Side-chain swaps in a minibinder against a LytTR-type protein

The target is an HTH LytTR-type domain-containing protein from Clostridia.

Target sequence: MKLIVNQDLQIPETEITIRCACMDSRLERLINQIRQYAFSLTGYQEDKEYQLPLDQIFFMDTVDGKTFLYLEKEVYTCRDTLTSLEERLSRTSFTRISKSCLVNTSFLKSVRPLYNHRLEAILQNGEKLIITRNYIEPLKEKLKGANL

Starting minibinder: SNYTRDENAEIAYPIILELVKRLSRLGVKFKITAEEDPDGDWEITVILPKTGKNAKEALKVVEYLQKIVEALDQ

A model of the two together, with the target as the first chain:
Amino acid sequence: MKLIVNQDLQIPETEITIRCACMDSRLERLINQIRQYAFSLTGYQEDKEYQLPLDQIFFMDTVDGKTFLYLEKEVYTCRDTLTSLEERLSRTSFTRISKSCLVNTSFLKSVRPLYNHRLEAILQNGEKLIITRNYIEPLKEKLKGANL
Amino acid sequence: SNYTRDENAEIAYPIILELVKRLSRLGVKFKITAEEDPDGDWEITVILPKTGKNAKEALKVVEYLQKIVEALDQ
């Protein structure tokens, strides 16, 4: 393995290139996880604005038309819609698991079957989320090569 | 596993994640690409802007990790 560093006067932002013998789904998951470190979202708590690193957000939901961002122990509101967030974050570890919820698959601990064609996701912080029927296959695609 | 794995992937993944985590914590924006090299071992290339608020700190991070990678080849 080699790690090569160069400096360039003409580039506006850091470039990271990964070269390896096999482009598999494990590498794709790694790249999706890496992309989360390039994003932050604006969240609000008690009328204060915060820049929240995407890699610290466990899941997002919509309740009564408001979007909420859930960190390990803290909750913020967000002005973006869940649909807008799903589009913006499609190349990250985030995926939709119901009409009202996006999950960060980097924080999935386990997934269990439930009745009526649903699954239960258990997150690293102990949160339990419901995966509804239409979102099971998209989640399986996102998890290709994962050990769950 | 149905995919080709080698000992270098088990070493490479944690190093790459630590690299990007540390750069992100410095507020460094980056883009990432992956390329297939059937004959090659794992190679990570980081090209940094020479100027900017955290350019020196970013270089120190990458050089630190580069030394770790070199030590693992011993």
């Amino acid at each position: 393995m080699k790690l090569i560093v160069n400096q360039d006067l003409q580039i506006p932002e850091t470039e990271i290139t990964i070269r390896c013998a096999c482009m598999d789904s494990r590498l794709e998951r790694l790249i999706n996880q890496i992309r989360q470190y390039a994003f932050s979202l604006t969240g609000y708590q008690e009328d204060k604005e915060y820049q929240l690193p995407l890699d610290q957000i466990f899941f997002m939901d919509t309740v009564d038309g408001k979007t909420f961002l859930y960190l390990e122990k803290e909750v913020y509101t967000c002005r973006d819609t869940l649909t807008s967030l799903e589009e913006r974050l499609s190349r990250t570890s985030f995926t939709r698991i119901s009409k009202s919820c996006l999950v960060n698959t980097s924080f999935l601990k386990s997934v269990r079957p439930l009745y009526n064609h649903r699954l239960e996701a258990i997150l690293q912080n102990g949160e339990k989320l419901i995966i509804t029927r239409n979102y099971i296959e998209p989640l399986k695609e996102k998890l290709k090569g994962a050990n769950l | 596993s149905n995919y080709t794995r080698d000992e270098n992937a088990e070493i490479a993944y944690p190093i790459i994640l630590e690299l990007v985590k540390r750069l992100s914590r410095l507020g460094v924006k980056f883009k990432i690409t992956a390329e297939e090299d059937p004959d090659g071992d794992w190679e990570i290339t980081v090209i940094l802007p020479k100027t900017g608020k955290n350019a020196k700190e970013a270089l120190k991070v990458v050089e630190y990790l580069q030394k770790i990678v070199e030590a693992l080849d011993q």

All structures and binding effects are computational predictions, and none was measured experimentally.

Trial 1. Ile16Phe with Ala34Glu yields a binder predicted to grip the target about as firmly as the starting design, which remains the working design. In the first helix, Phe16 keeps the target's Ile34 and trades its Leu30 for Ile18, suggesting room for a larger hydrophobic group. On the first strand, Glu34 adds salt bridges to the target's Arg35 and Arg91, without net benefit.

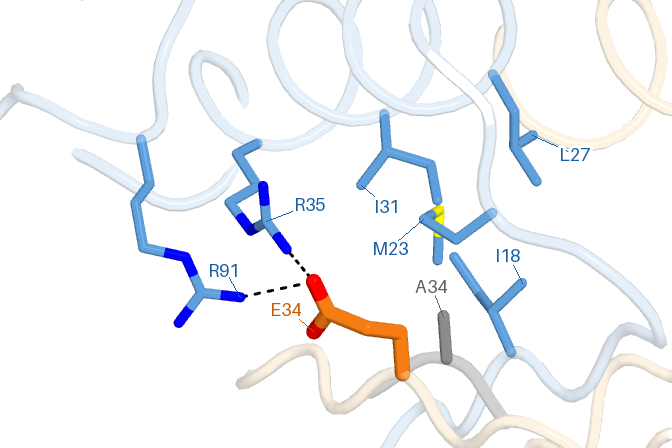
Ala34Glu near the target's Met23, Arg35 and Arg91, with the old side chain gray, the new one orange and target residues blue. Throughout, dashed lines are the polar contacts of just the one model drawn; the text follows the consensus of the predictions, so the two can differ.

Trial 2. Introduced into the working design, Ile15Met and Gln66Asp produce a large predicted loss in binding and are discarded. Ile15, in the first helix, originally rests on the target's Met1, while Gln66, in the second, touches its Leu3 and hydrogen-bonds to that residue's backbone. The variant cannot be placed reliably, so its contacts offer no explanation.

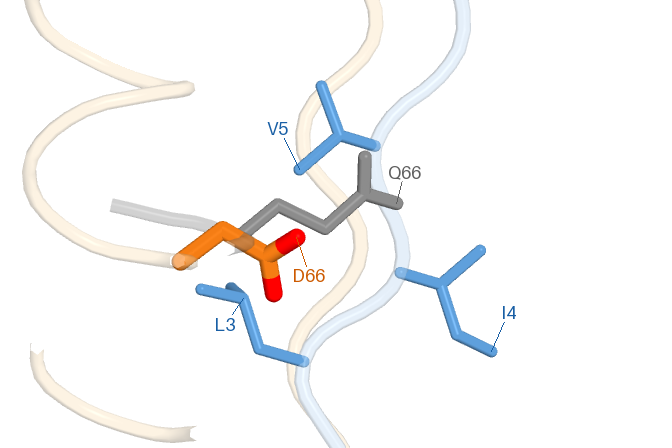
Gln66Asp beside the target's Leu3, Ile4 and Val5.

Trial 3. The computed verdict on Phe30Val with Val46Ile is a large loss, and neither is kept. On the first strand, Phe30 spans the target's Thr14, Ile16, Ile34 and Tyr37, but valine reaches only Thr14 and Ile16. On the second, Ile46 keeps its backbone bonds and adds packing, making the missing ring the likelier cause.

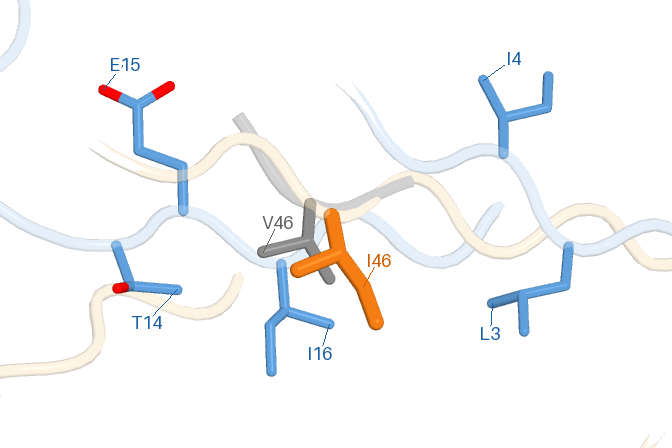
Val46Ile among the target's Leu3, Ile4 and Ile16.

Trial 4. For Lys31Asn with Ala34Trp, predicted binding holds roughly steady, and the working design stands. Position 31, on the first strand, exchanges a salt bridge with the target's Glu15 for a hydrogen bond to its Glu13. Trp34 leaves the target's Met23 for the hydrophobic Ile18, Leu27, Ile31 and Ile34. These changes may offset each other.

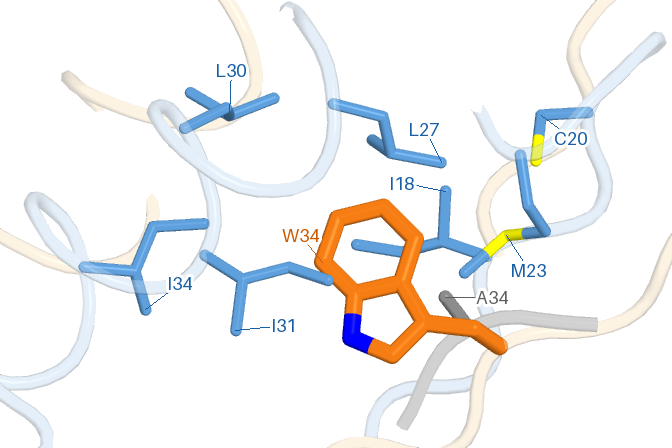
Ala34Trp near the target's Ile18, Leu27, Ile31 and Ile34.

Trial 5. In the Trp42Gln and Val46Asn variant, modelled recognition of the target is poorer, and both swaps are dropped. The two second-strand positions switch backbone partners, from the target's Lys2, Ile4 and Asn6 to its Cys20 and Ile16. Gln42 also lacks tryptophan's packing against the target's Met1, Ile18 and Leu27. Polar side chains probably anchor this strand less well.

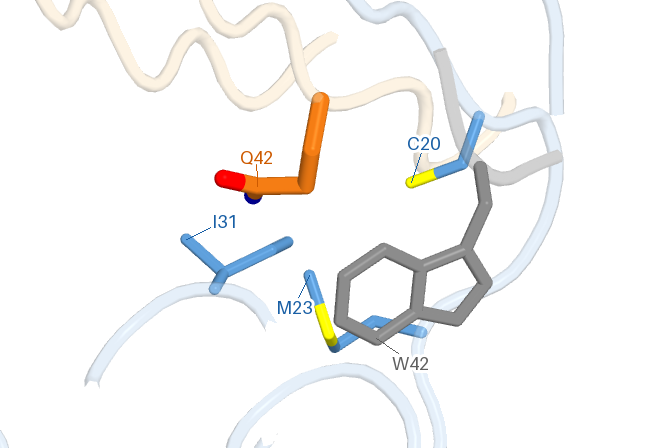
Trp42Gln near the target's Cys20 and Met23, with the old binder laid onto the new pose.

Trial 6. Ala34Trp with Trp42Leu yields a binder expected to hold about as firmly as the working design, which is retained. Leu42 keeps the target's Met1 and the backbone bond to its Lys2. The target's Ile18 and Cys20, formerly covered by Trp42, now meet Trp34, so one ring may substitute for the other.

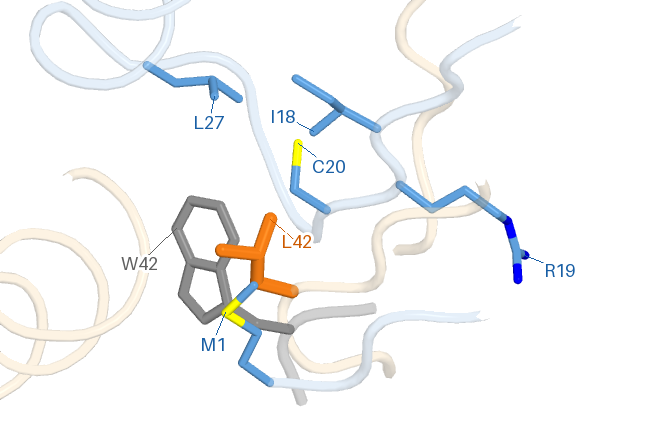
Trp42Leu near the target's Met1, Ile18 and Cys20.

Trial 7. Tyr13Met and Leu48Ser produce a predicted loss in binding and are set aside. In the first helix, Met13 still touches the target's Arg26 and Leu30 but lacks tyrosine's hydrogen bond to the target's Leu27 backbone. On the second strand, Ser48 preserves backbone pairing but gives up leucine's packing on the target's Val5 and Thr14. Either deficit could matter.

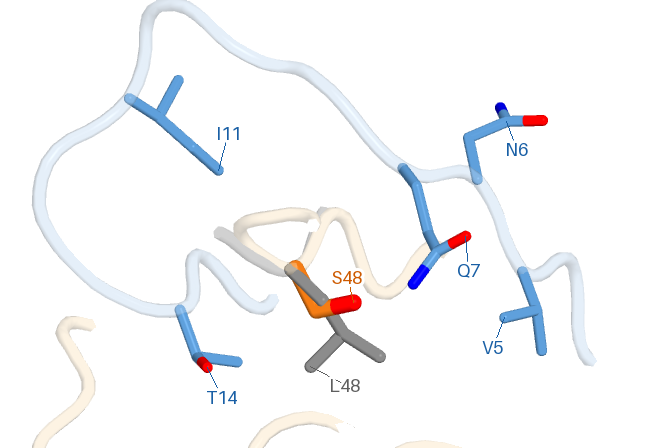
Leu48Ser beside the target's Val5 and Thr14.

Trial 8. The prediction for Ile32Met with Thr33Ile is a gain, and this variant becomes the working design. The first strand shifts its pairing: position 33 loses its backbone bonds to the target's Ile16 and Ile18, while Met32 forms new ones to the target's Glu15 and Thr17. Ile33 only grazes the target, so any benefit probably comes from the realignment. The binder's Arg5 also gains a salt bridge to the target's Asp24.

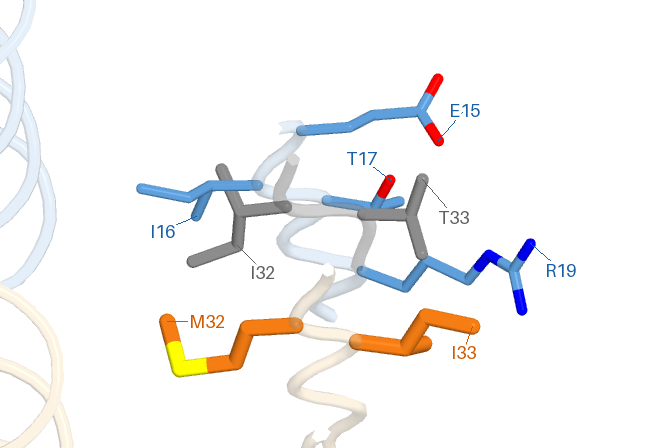
Ile32Met and Thr33Ile along the target's Glu15, Ile16, Thr17 and Arg19, with the old binder laid onto the new pose.

Trial 9. With Arg5Glu and Phe30Met, predicted binding deteriorates sharply, and the pair is discarded. In the first helix, Glu5 loses arginine's bonds to the target's Cys22 backbone and Asp24, whose negative charge it now shares. Met30 still touches the target's Thr14 and Ile16 but loses its backbone bonds. Both swaps are plausible causes.

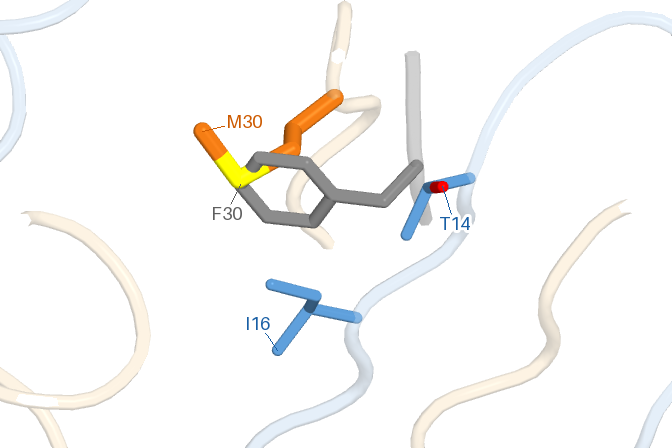
Phe30Met beside the target's Thr14 and Ile16, with the old binder laid onto the new pose.

Trial 10. In the Glu10Trp and Gln66Leu variant, predicted recognition is essentially intact, and the working design stays. Trp10, in the first helix, lies against the target's Arg26 without glutamate's salt bridge. Leu66 touches the target's Leu3 without glutamine's hydrogen bond. Neither polar interaction appears essential when packing remains.

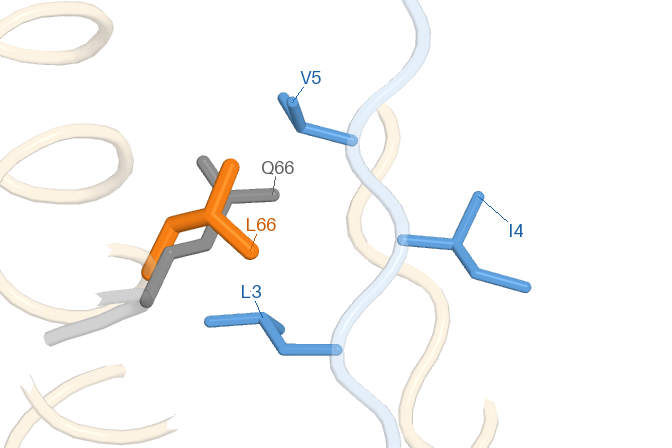
Gln66Leu beside the target's Leu3 and Val5.

Trial 11. Ala34Ser with Gln66Asn yields a binder predicted to grip far less firmly, and it is not kept. Since the realignment, Ala34 pairs through its backbone with the target's Thr17 and Arg19, whereas Ser34 loses both and touches the target's Met23. Asn66 loses the hydrogen bond to the target's Leu3, but so does the tolerated leucine. Disrupted strand pairing therefore seems the better explanation.

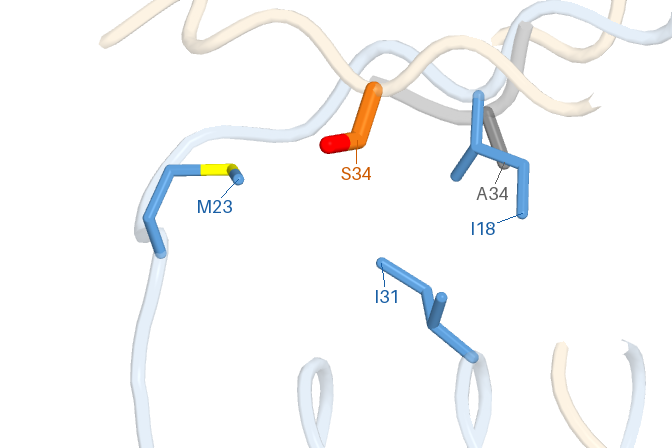
Ala34Ser near the target's Ile18 and Met23, with the old binder laid onto the new pose.

Trial 12. Lys21Ala and Gln66Glu produce almost no net change in computed binding and are not carried forward. In the first helix, Ala21 still meets the target's Tyr37, suggesting that lysine's length is dispensable. Glu66 only brushes the target's Leu3 and Val5. Its tolerance argues against charge alone explaining the Asp66 variant, although aspartate and asparagine may both suit this helix poorly.

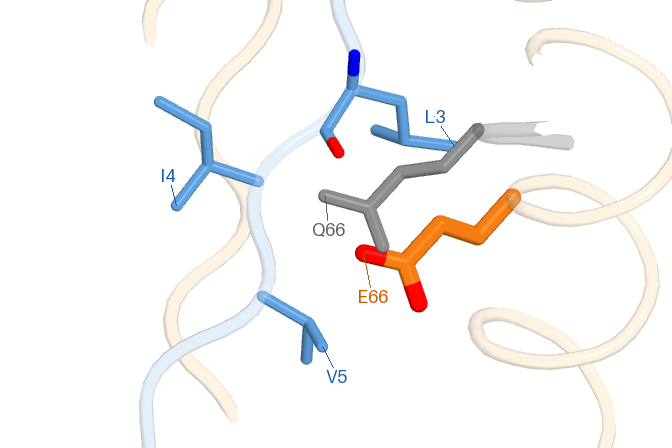
Gln66Glu beside the target's Leu3 and Val5.

Trial 13. The modelled result for Phe30Tyr with Ile44Thr is essentially no change, so the working design stands. Tyr30 preserves phenylalanine's backbone bonds and its packing on the target's Thr14 and Ile16, consistent with a preference for an aromatic ring. On the second strand, Thr44, branched like isoleucine, loses the target's Met1 but keeps its Leu3 and the backbone pairing.

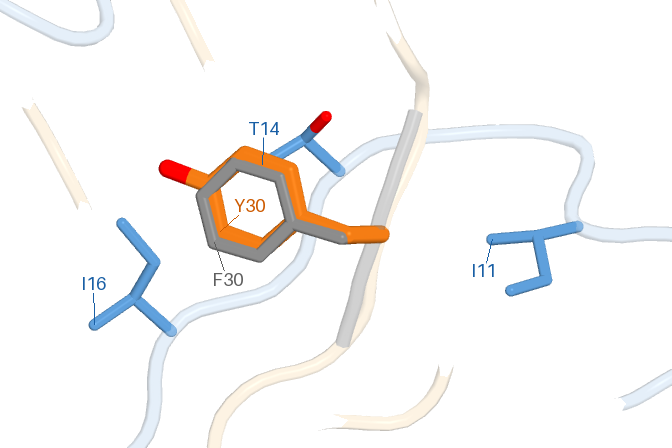
Phe30Tyr near the target's Ile11, Thr14 and Ile16.

Trial 14. With Ile16Glu and Glu36Trp, predicted binding falls steeply, and both are dropped. Beforehand, the binder's Ile16 rests on the target's Leu30, and first-strand Glu36 bonds to the target's backbone at Arg19 and Ala21. No dependable bound arrangement emerges for the variant. Burying a charge at position 16, where phenylalanine is tolerated, may be costly, although the tryptophan could contribute.

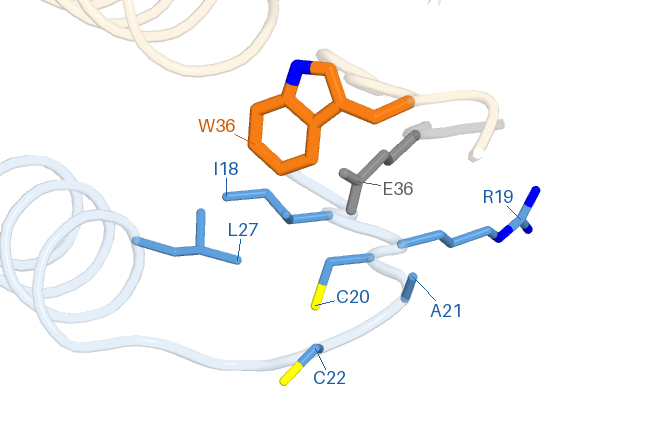
Glu36Trp near the target's Arg19, Cys20 and Ala21, with the variant laid onto the earlier design's pose.

Trial 15. In the Glu10Phe and Ala34Asn variant, predicted recognition is much poorer, and the working design is retained. Phe10 abandons the target's Arg26 and finds no stable partner. Asn34 loses the backbone bonds to the target's Thr17 and Arg19, while the binder's Lys29 and Lys31 pair with the target's Thr14 again. The strand seems to slip back toward its original alignment.

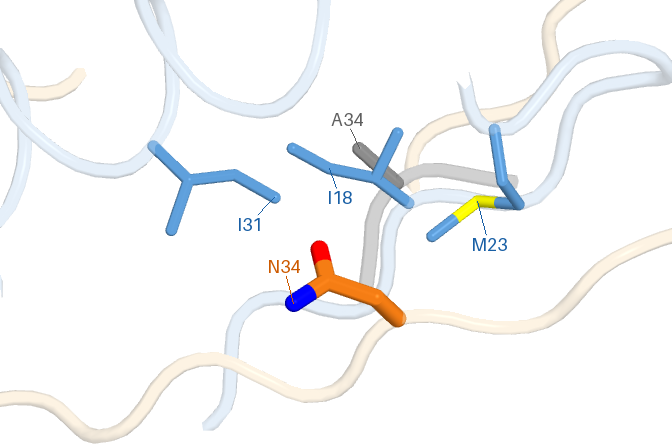
Ala34Asn near the target's Ile18 and Met23, with the old binder laid onto the new pose.

Trial 16. Met32Ile with Ile47Thr yields a binder predicted to grip more firmly, and it becomes the working design. The restored Ile32 keeps the backbone bonds to the target's Glu15 and Thr17, so the new alignment does not require methionine. On the second strand, Thr47 touches the target's Asn6 as isoleucine does. A smaller, polar group may suit that neighbor, but the contacts do not clearly explain the gain.

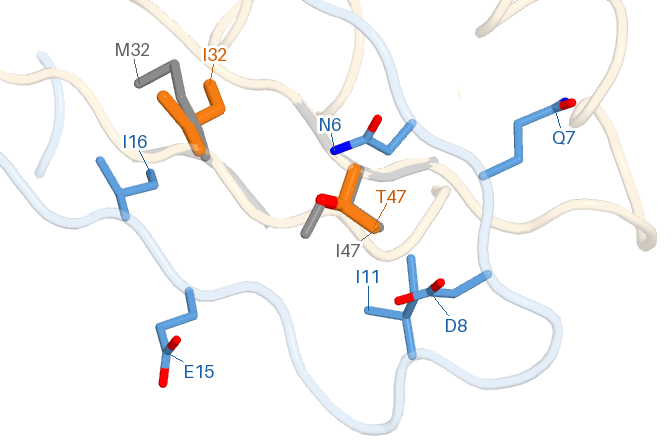
Met32Ile and Ile47Thr near the target's Asn6, Glu15 and Ile16.

Trial 17. Introduced into the working design, Arg25Gln and Lys29Tyr produce a predicted loss in binding and are discarded. In the first helix, Gln25 cannot maintain arginine's salt bridge to the target's Asp55. In the following loop, Tyr29 adds the target's Pro12 to lysine's contacts with Ile11 and Glu13, but removes a positive charge beside that glutamate. Weaker electrostatic attraction may be responsible.

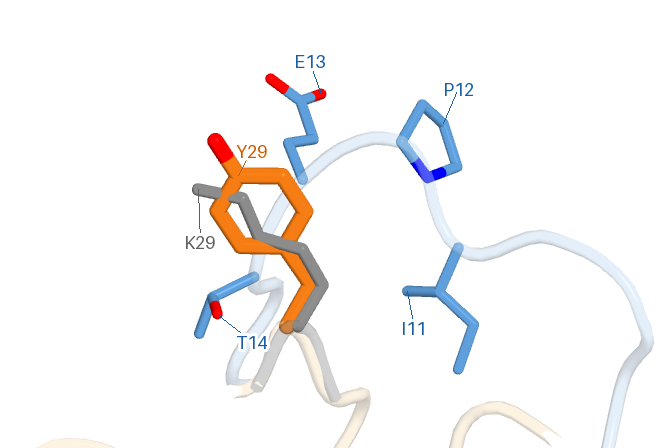
Lys29Tyr beside the target's Ile11, Pro12 and Glu13.

The best design overall comes from trial 16. It differs from the start only by Thr33Ile and Ile47Thr, and its predicted binding is far better, with a confidently modelled interface.

Final minibinder: SNYTRDENAEIAYPIILELVKRLSRLGVKFKIIAEEDPDGDWEITVTLPKTGKNAKEALKVVEYLQKIVEALDQ

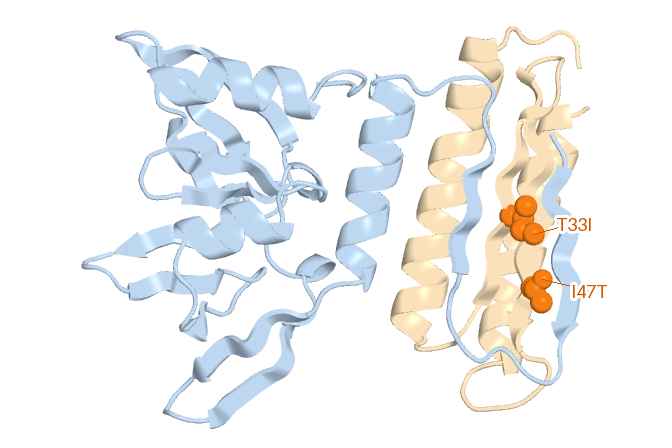
The final complex, with the target pale blue, the binder pale orange and side chains that differ from the start as orange spheres.

The predictions favor a binder that pairs with two target strands. Binder positions 30, 32, 34 and 36 follow the target from Thr14 to Arg19, and positions 42, 44, 46, 48 and 50 follow it from Lys2 to Asp8. Favored side chains on these strands are an aromatic at 30, isoleucine at 33, alanine at 34, threonine at 47 and hydrophobic groups at 42, 46 and 48. The binder's first helix covers the target's Leu30, Ile34 and Tyr37 with Tyr13, Ile16, Leu17 and Val20, while its Val62 and Val69 cover the target's Leu3. Positive charges at binder positions 25 and 29 appear worth keeping.

Because swaps come in pairs, these individual preferences remain inferences. On that basis, the predictions discourage polar or charged groups at the hydrophobic anchors, glutamate at binder position 5, loss of the ring at 30, serine or asparagine at 34 in the realigned strand, and aspartate or asparagine at 66.